The target, a bacterial GIY-YIG nuclease family protein: MHYEQISSLEEFLSQVEKRLLDPEQRVSVSFPATATAPWDADALAHANTSILKSVSGSANVYAIFTGECGEAERSLRYFGKTTRKLARQRIRNHLFRKSEQTGSKLAEVLAHTTGGGTVEIAWIEVHPESLRNYLEEELIIRHPEADWNRENGRKTNTSSEALGLALEDTAT

The starting binder, a 116-residue nanobody: EVQLQASGGGLVQAGGSLRLSCAASRSSFRIHLMGWYRQAPGKQRELVASILEDGDPYYPDSVKGRFAISRDNAENTVYLQMNSLKPEDTAVYYCNTNVDYIRDFWGQGTQVTVSS

Modelled complex:
Amino acid sequence: MHYEQISSLEEFLSQVEKRLLDPEQRVSVSFPATATAPWDADALAHANTSILKSVSGSANVYAIFTGECGEAERSLRYFGKTTRKLARQRIRNHLFRKSEQTGSKLAEVLAHTTGGGTVEIAWIEVHPESLRNYLEEELIIRHPEADWNRENGRKTNTSSEALGLALEDTAT
Amino acid sequence: EVQLQASGGGLVQAGGSLRLSCAASRSSFRIHLMGWYRQAPGKQRELVASILEDGDPYYPDSVKGRFAISRDNAENTVYLQMNSLKPEDTAVYYCNTNVDYIRDFWGQGTQVTVSS
């Protein structure tokens, strides 16, 4: 069975993609020495209060970018999803808290920032919220360069997990 | 580049008070976060307090209720009011700024000594 209105859905995906990848939508995530030596997730959440307030109740699809200090170039690393209700908690935990069980990107963030690199995030509010699942899946397919979507070892899965990249839930 | 000048340390009896201040040199950089760190001999450095540009403070539990951080954005100065001082508060206190979300600058330390 084919969805007969697929061209309209693909158009929406391209609009979401354009907004998420727009350099003007990116916001710098702060990693001050007072919160990273030693690493202090609560202090990091405090240092990033404006981002966490902005995503709360608003974000349901997001992207993570990295760069080098003093350079303008940014690399797309990751697409994620959340419900708007949980966005603050999910993004805080993804960036600043450990959790191998939830697919946190802390290890990648920690490695990059320890090397003096930068992290930026962009987000969007999409409706209906269930479309976040389709959008994240298709964005990952379109962007194999987003290598953090597969750095947690899910990229080369067992046969039950080899249903494709689009079935991997990296946003929870 | 941001240069930091800290002052206000000294010797005080337990239960007493001190006020530390740290002035940042003027620059074109937006100072996102200012804060205080301390290190006692033989101990790891630890965060004492930090404060966002809008005055929103953060305290670890060890000093909560006893210390108050504030900042004057017009003077690029951060203050630490330390009350009910204990001998375990004895340390070198360092101020820090985080500018443009990326770069940290550190002041020289100021010694705080709390006698019993």

The site centred on the target's S28–P32 loop and the helical residues A33 and T34 just beyond it. It also took in a helical face bearing D42, A43, H46 and A47, and a patch formed by C69 and T118. Numbering is sequential along each chain and follows no antibody scheme. All structures and binding outcomes here were computed, not measured. Each trial put a mutation into the baseline, the best design up to that point.

## Trial 1: I102M

What I102M did to predicted binding was weaken it. In CDR3, I102 had rested against target C69 and T118, but the methionine variant could not be placed reliably. A flexible chain may have filled that spot less well than a branched one.

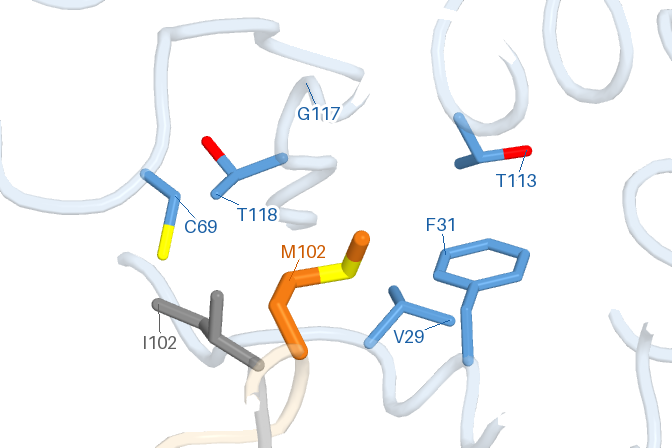
I102M near target C69 and T118, with the old side chain in gray, the new one in orange and target residues in blue. Here and below, any dashes link polar atoms that lie close in one sampled model; some don't hold up in repeat predictions, and the text doesn't count them.

## Trial 2: Y101W

Y101W was predicted to weaken binding to the target. Like the tyrosine, tryptophan at this CDR3 position lay against target S28 and S30, and it added a backbone hydrogen bond to S30. Those contacts did not explain the decline.

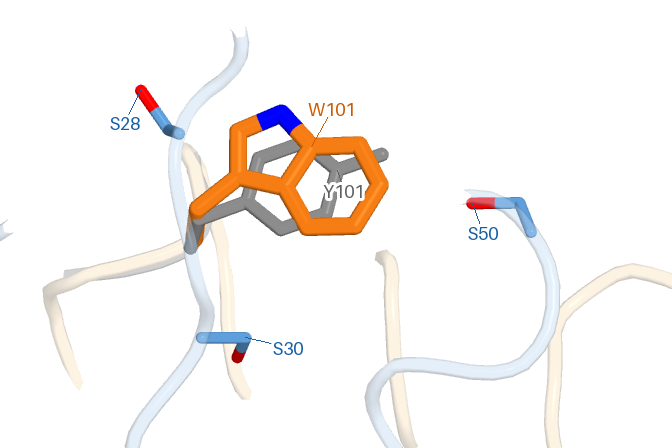
Y101W beside target S28 and S30.

## Trial 3: L33A

The L33A variant's computed affinity was far below the baseline's. L33, in CDR1, had leaned on target P32, and with alanine no convincing complex emerged. A methyl group was probably too short to cover the nonpolar proline ring.

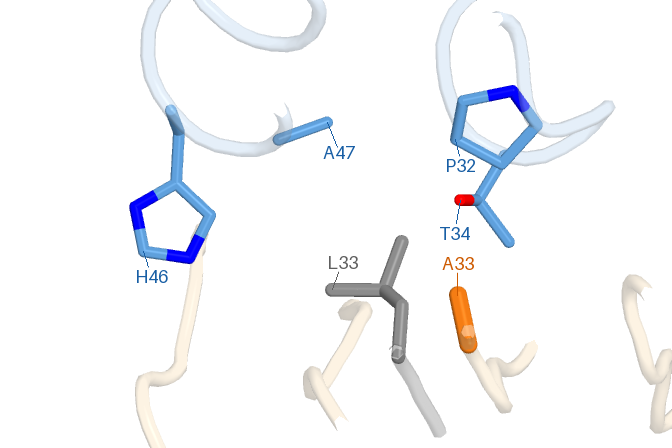
L33A with target P32, T34, H46 and A47.

## Trial 4: Y58E

The modelled effect of Y58E was to weaken binding sharply. This CDR2 tyrosine had lain across target D42, A43 and H46, whereas the variant's position was uncertain. Glutamate removed the ring and may also have been repelled by D42.

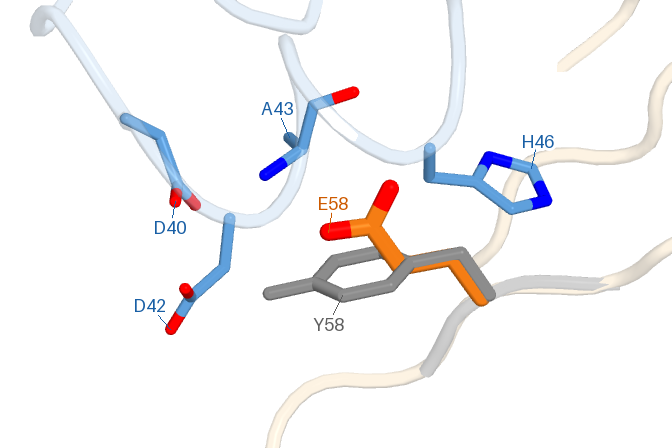
Y58E laid onto the baseline's pose, near target D40, D42, A43 and H46.

## Trial 5: N98E

N98E greatly weakened predicted binding. N98, in CDR3, had hydrogen-bonded to target S30 and touched P32. The variant gave no dependable model, but burying a charge beside the proline would plausibly be costly.

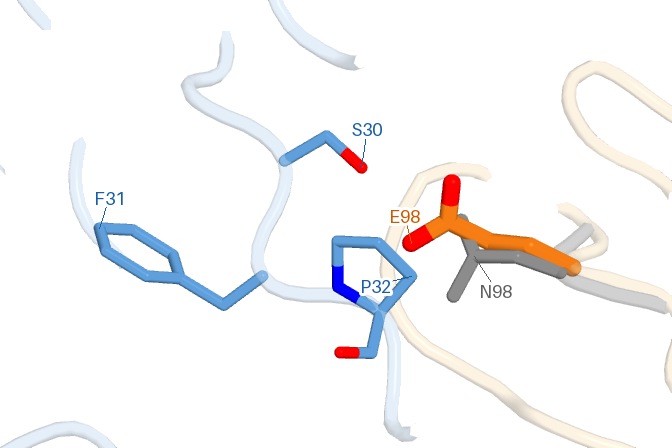
N98E superimposed on the baseline's pose, with target S30, F31 and P32.

## Trial 6: D104S

With D104S, expected affinity fell well short of the baseline's. The CDR3 aspartate had fitted against target P32 and A33 and hydrogen-bonded to the A33 backbone. The variant found no clear binding mode, perhaps because serine could not reach as far.

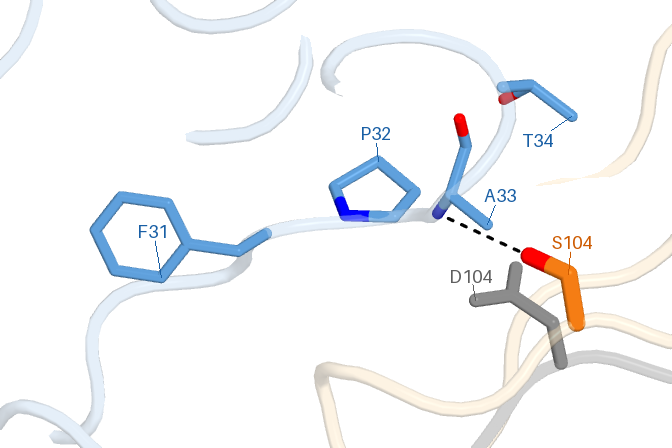
D104S beside target P32, A33 and T34.

## Trial 7: D104T

What D104T did in the model was weaken binding severely. Again, no trustworthy arrangement replaced the aspartate's hold on target P32 and A33. Threonine's extra methyl group apparently did nothing to make a short hydroxyl side chain an adequate substitute for the carboxylate.

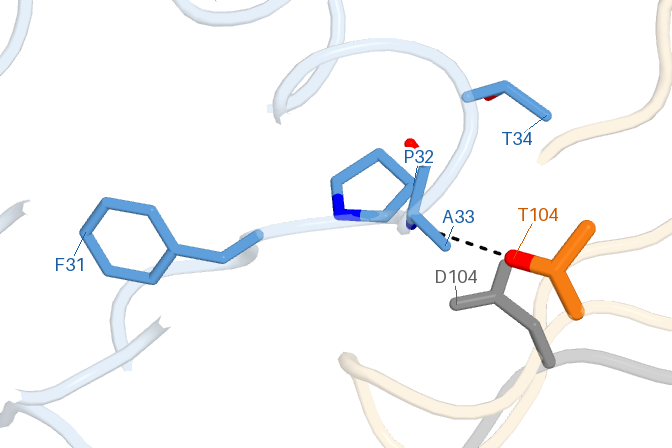
D104T beside target P32, A33 and T34.

## Trial 8: H32Y

H32Y was predicted to weaken binding greatly. From CDR1, H32 had bridged the loop and the helical face through hydrogen bonds to target S30 and the A47 backbone. The variant could not be positioned with confidence, and the longer tyrosine may not have fitted that gap.

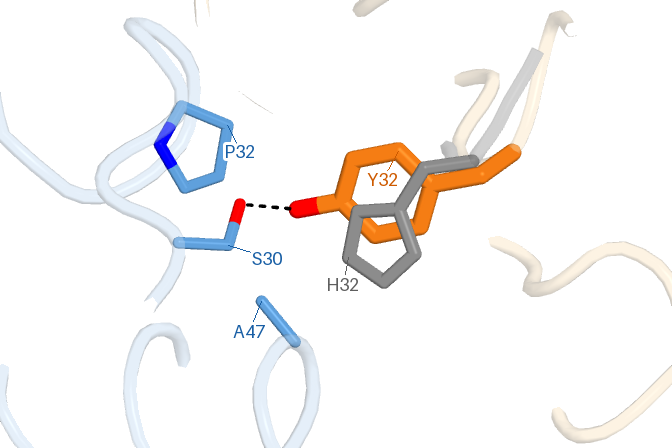
H32Y with target S30, P32 and A47.

## Trial 9: Y58I

Compared with the baseline, the Y58I variant had much lower computed affinity. The tyrosine's packing against target D42, A43 and H46 gave way to an ill-defined complex. Since isoleucine brought no charge, this suggested that the tyrosine itself mattered and that hydrophobicity alone was insufficient.

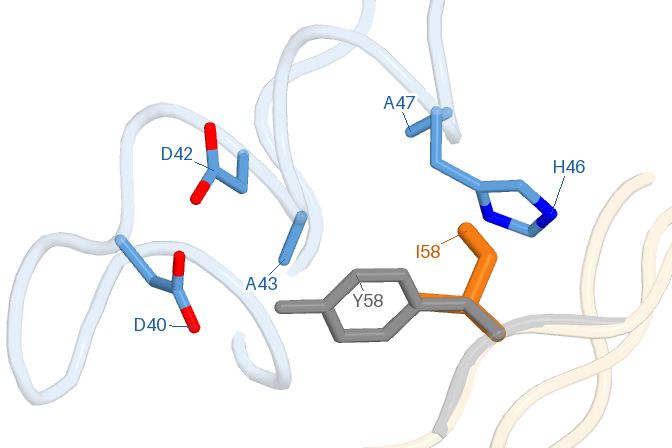
Y58I laid onto the baseline's pose, near target D42, A43 and H46.

## Trial 10: N98L

The modelled effect of N98L was to strengthen binding. Leucine gave up the hydrogen bond to target S30 but stayed against P32. Elsewhere in CDR3, Y101 stopped packing against target S28 and S30, and I102 against T118.

A better nonpolar match to the proline may have outweighed these losses, which would also fit glutamate's poor showing here. N98L was carried forward as the new baseline.

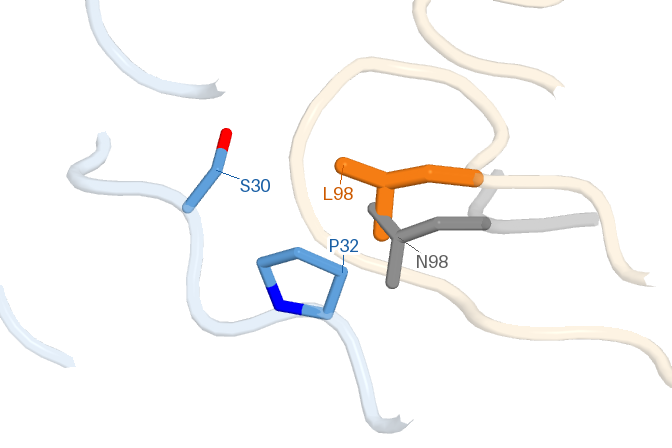
N98L beside target S30 and P32.

## Trial 11: Y101P

Y101P greatly weakened predicted binding to the target. In the new baseline, Y101 made a backbone hydrogen bond to target S30, but the proline variant had no reliable placement. Proline restricts the backbone and may have distorted CDR3.

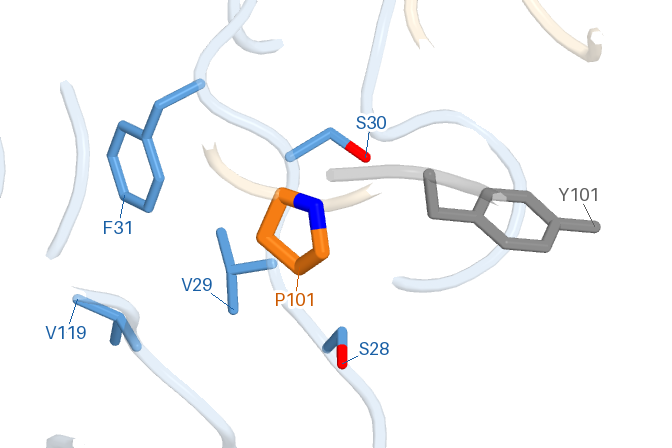
Y101P superimposed on the baseline's pose, near target S28, V29 and S30.

## Trial 12: Y58W

The Y58W variant's expected affinity was far lower than the baseline's. Where tyrosine had covered target D42, A43 and H46, tryptophan yielded no credible complex. Taken with glutamate and isoleucine, this pointed to a need for tyrosine's particular size and shape.

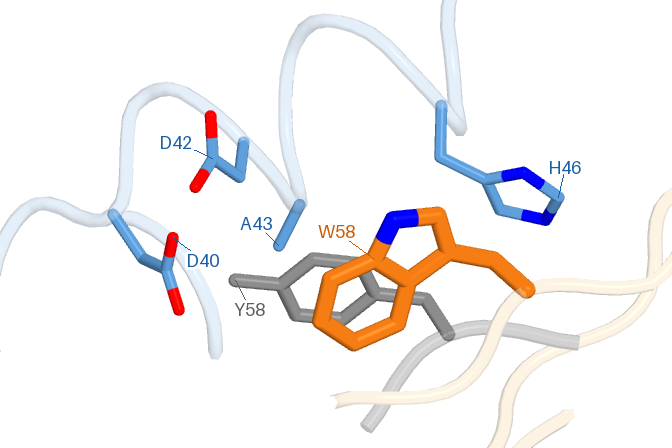
Y58W with target D40, D42, A43 and H46.

## Trial 13: N96T

What N96T did to predicted binding was strengthen it. At the base of CDR3, both asparagine and threonine sat against target T34, so the contacts gave no clear reason. The branched threonine, with its methyl group, may simply have fitted more snugly. N96T joined N98L in the baseline.

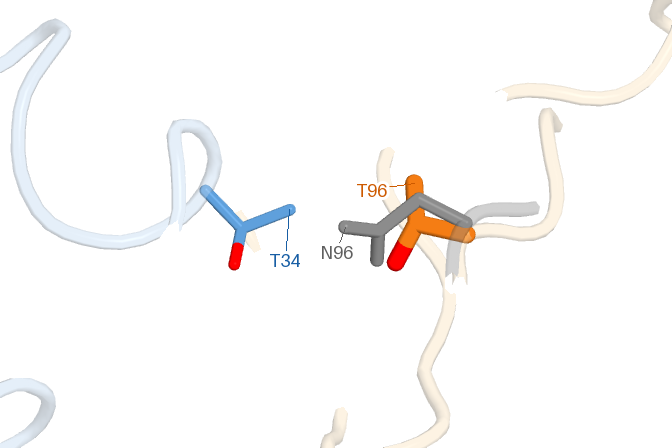
N96T beside target T34.

## Trial 14: Y101P with T96

Y101P, now on the N96T/N98L baseline, was again predicted to weaken binding severely. This time the complex could be interpreted: the backbone hydrogen bond to target S30 survived, but framework Y37 lost contact with target T34. The harm therefore seemed to lie outside that bond, perhaps in the missing aromatic ring or a shift in how the nanobody sat.

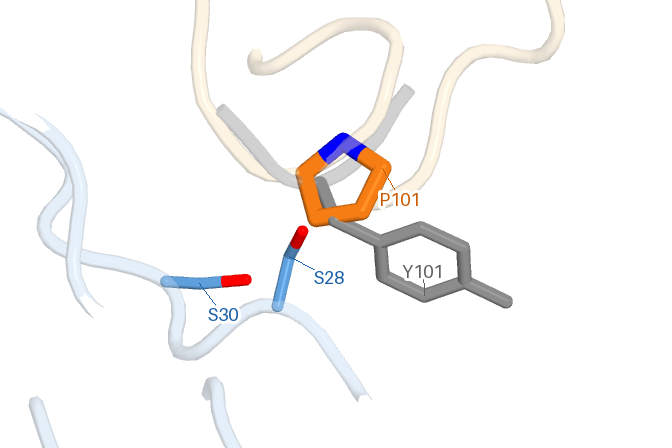
Y101P beside target S28 and S30.

## Trial 15: D104N

With D104N, computed affinity dropped far below the baseline's. Asparagine kept the packing against target P32 and A33 and the hydrogen bond to the A33 backbone. It even added a bond to the target F31 backbone, while binder L33 gained contact with target A47.

The contacts thus did not account for the result. Since the two side chains are nearly the same size, the likeliest inference was that the negative charge mattered, as it often does near backbone amides at the start of a helix.

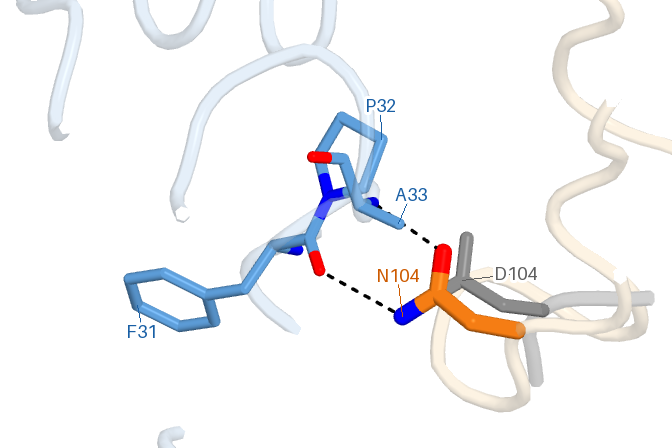
D104N with target F31, P32 and A33.

## Trial 16: L98N

The modelled effect of the reversion L98N was to weaken binding. Asparagine still touched target P32 and recovered its hydrogen bond to S30, and binder Y101 settled back against that serine. Leucine was thus preferred with either N96 or T96, possibly because the hydrogen bond barely repaid the cost of stripping water from the amide.

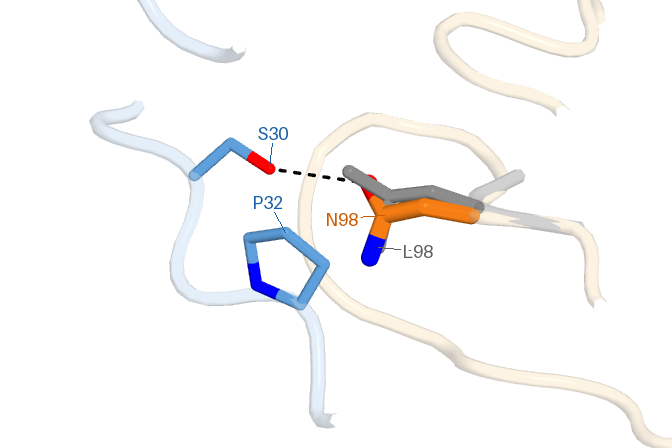
L98N beside target S30 and P32.

## Trial 17: I102S

I102S weakened predicted binding to the target. By now I102 only grazed target S28, V29 and T118, and serine made no persistent contact. Across the interface, binder S50 gained a hydrogen bond to target H46, while binder L52 came away from target A47. With methionine also disfavored, isoleucine may have helped shape CDR3 and seat the nanobody.

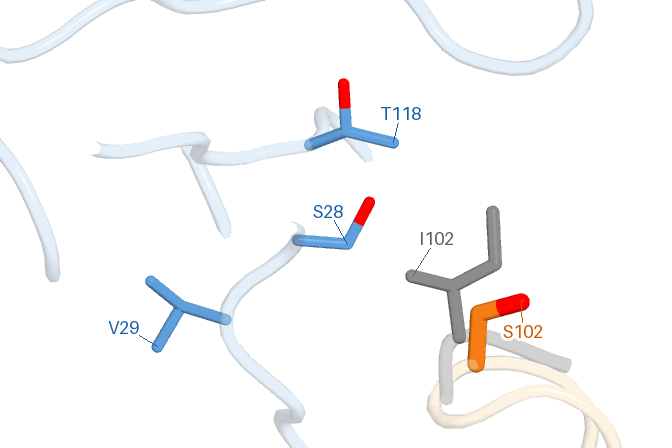
I102S near target S28, V29 and T118.

## Trial 18: D104Y

The D104Y variant's expected affinity was much lower than the baseline's. The aspartate's contacts with target P32 and A33 gave way to an uncertain complex. Tyrosine was probably too bulky, and like every other replacement here it lacked the charge.

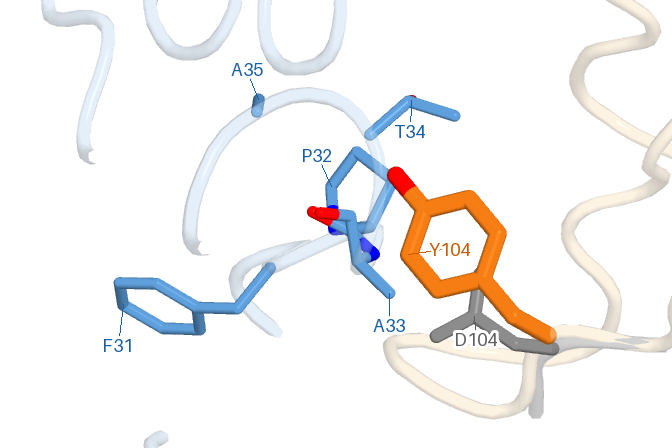
D104Y laid onto the baseline's pose, near target P32, A33 and T34.

## What the target wanted

The best design was N96T/N98L, predicted to bind far better than the starting nanobody, with an interface modelled at moderate confidence.

Its sequence: EVQLQASGGGLVQAGGSLRLSCAASRSSFRIHLMGWYRQAPGKQRELVASILEDGDPYYPDSVKGRFAISRDNAENTVYLQMNSLKPEDTAVYYCTTLVDYIRDFWGQGTQVTVSS

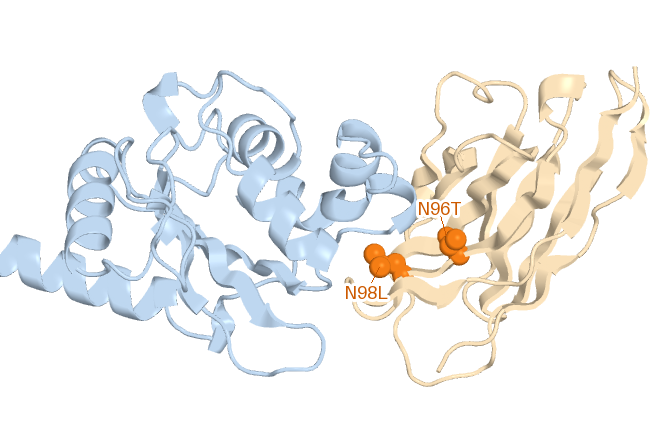
The whole final complex, with the target in pale blue, the binder in pale orange and the N96T/N98L side chains as orange spheres.

The predictions favored close, largely nonpolar packing around target P32, A33 and T34. Binder L33 and L98 covered P32, W106 met A33, and T96 joined Y37 and L47 against T34. Alongside this core, they favored aspartate at binder position 104, bonded to the target A33 backbone, and histidine at 32, bonded to the target A47 backbone. On the helical face they preferred tyrosine at binder position 58. Binder L52 and D56 also touched that face, but like the framework residues they were never varied.

The substitutions the predictions disfavored in the binder were neutral residues at 104, alanine at 33, tyrosine at 32, glutamate or asparagine at 98, and acidic, aliphatic or larger aromatic residues at 58. Y101 and I102 were also best left alone, and proline at 101 was especially costly. Extra hydrogen bonds were a poor guide to predicted binding, which seemed to depend more on the shape and charge of each side chain.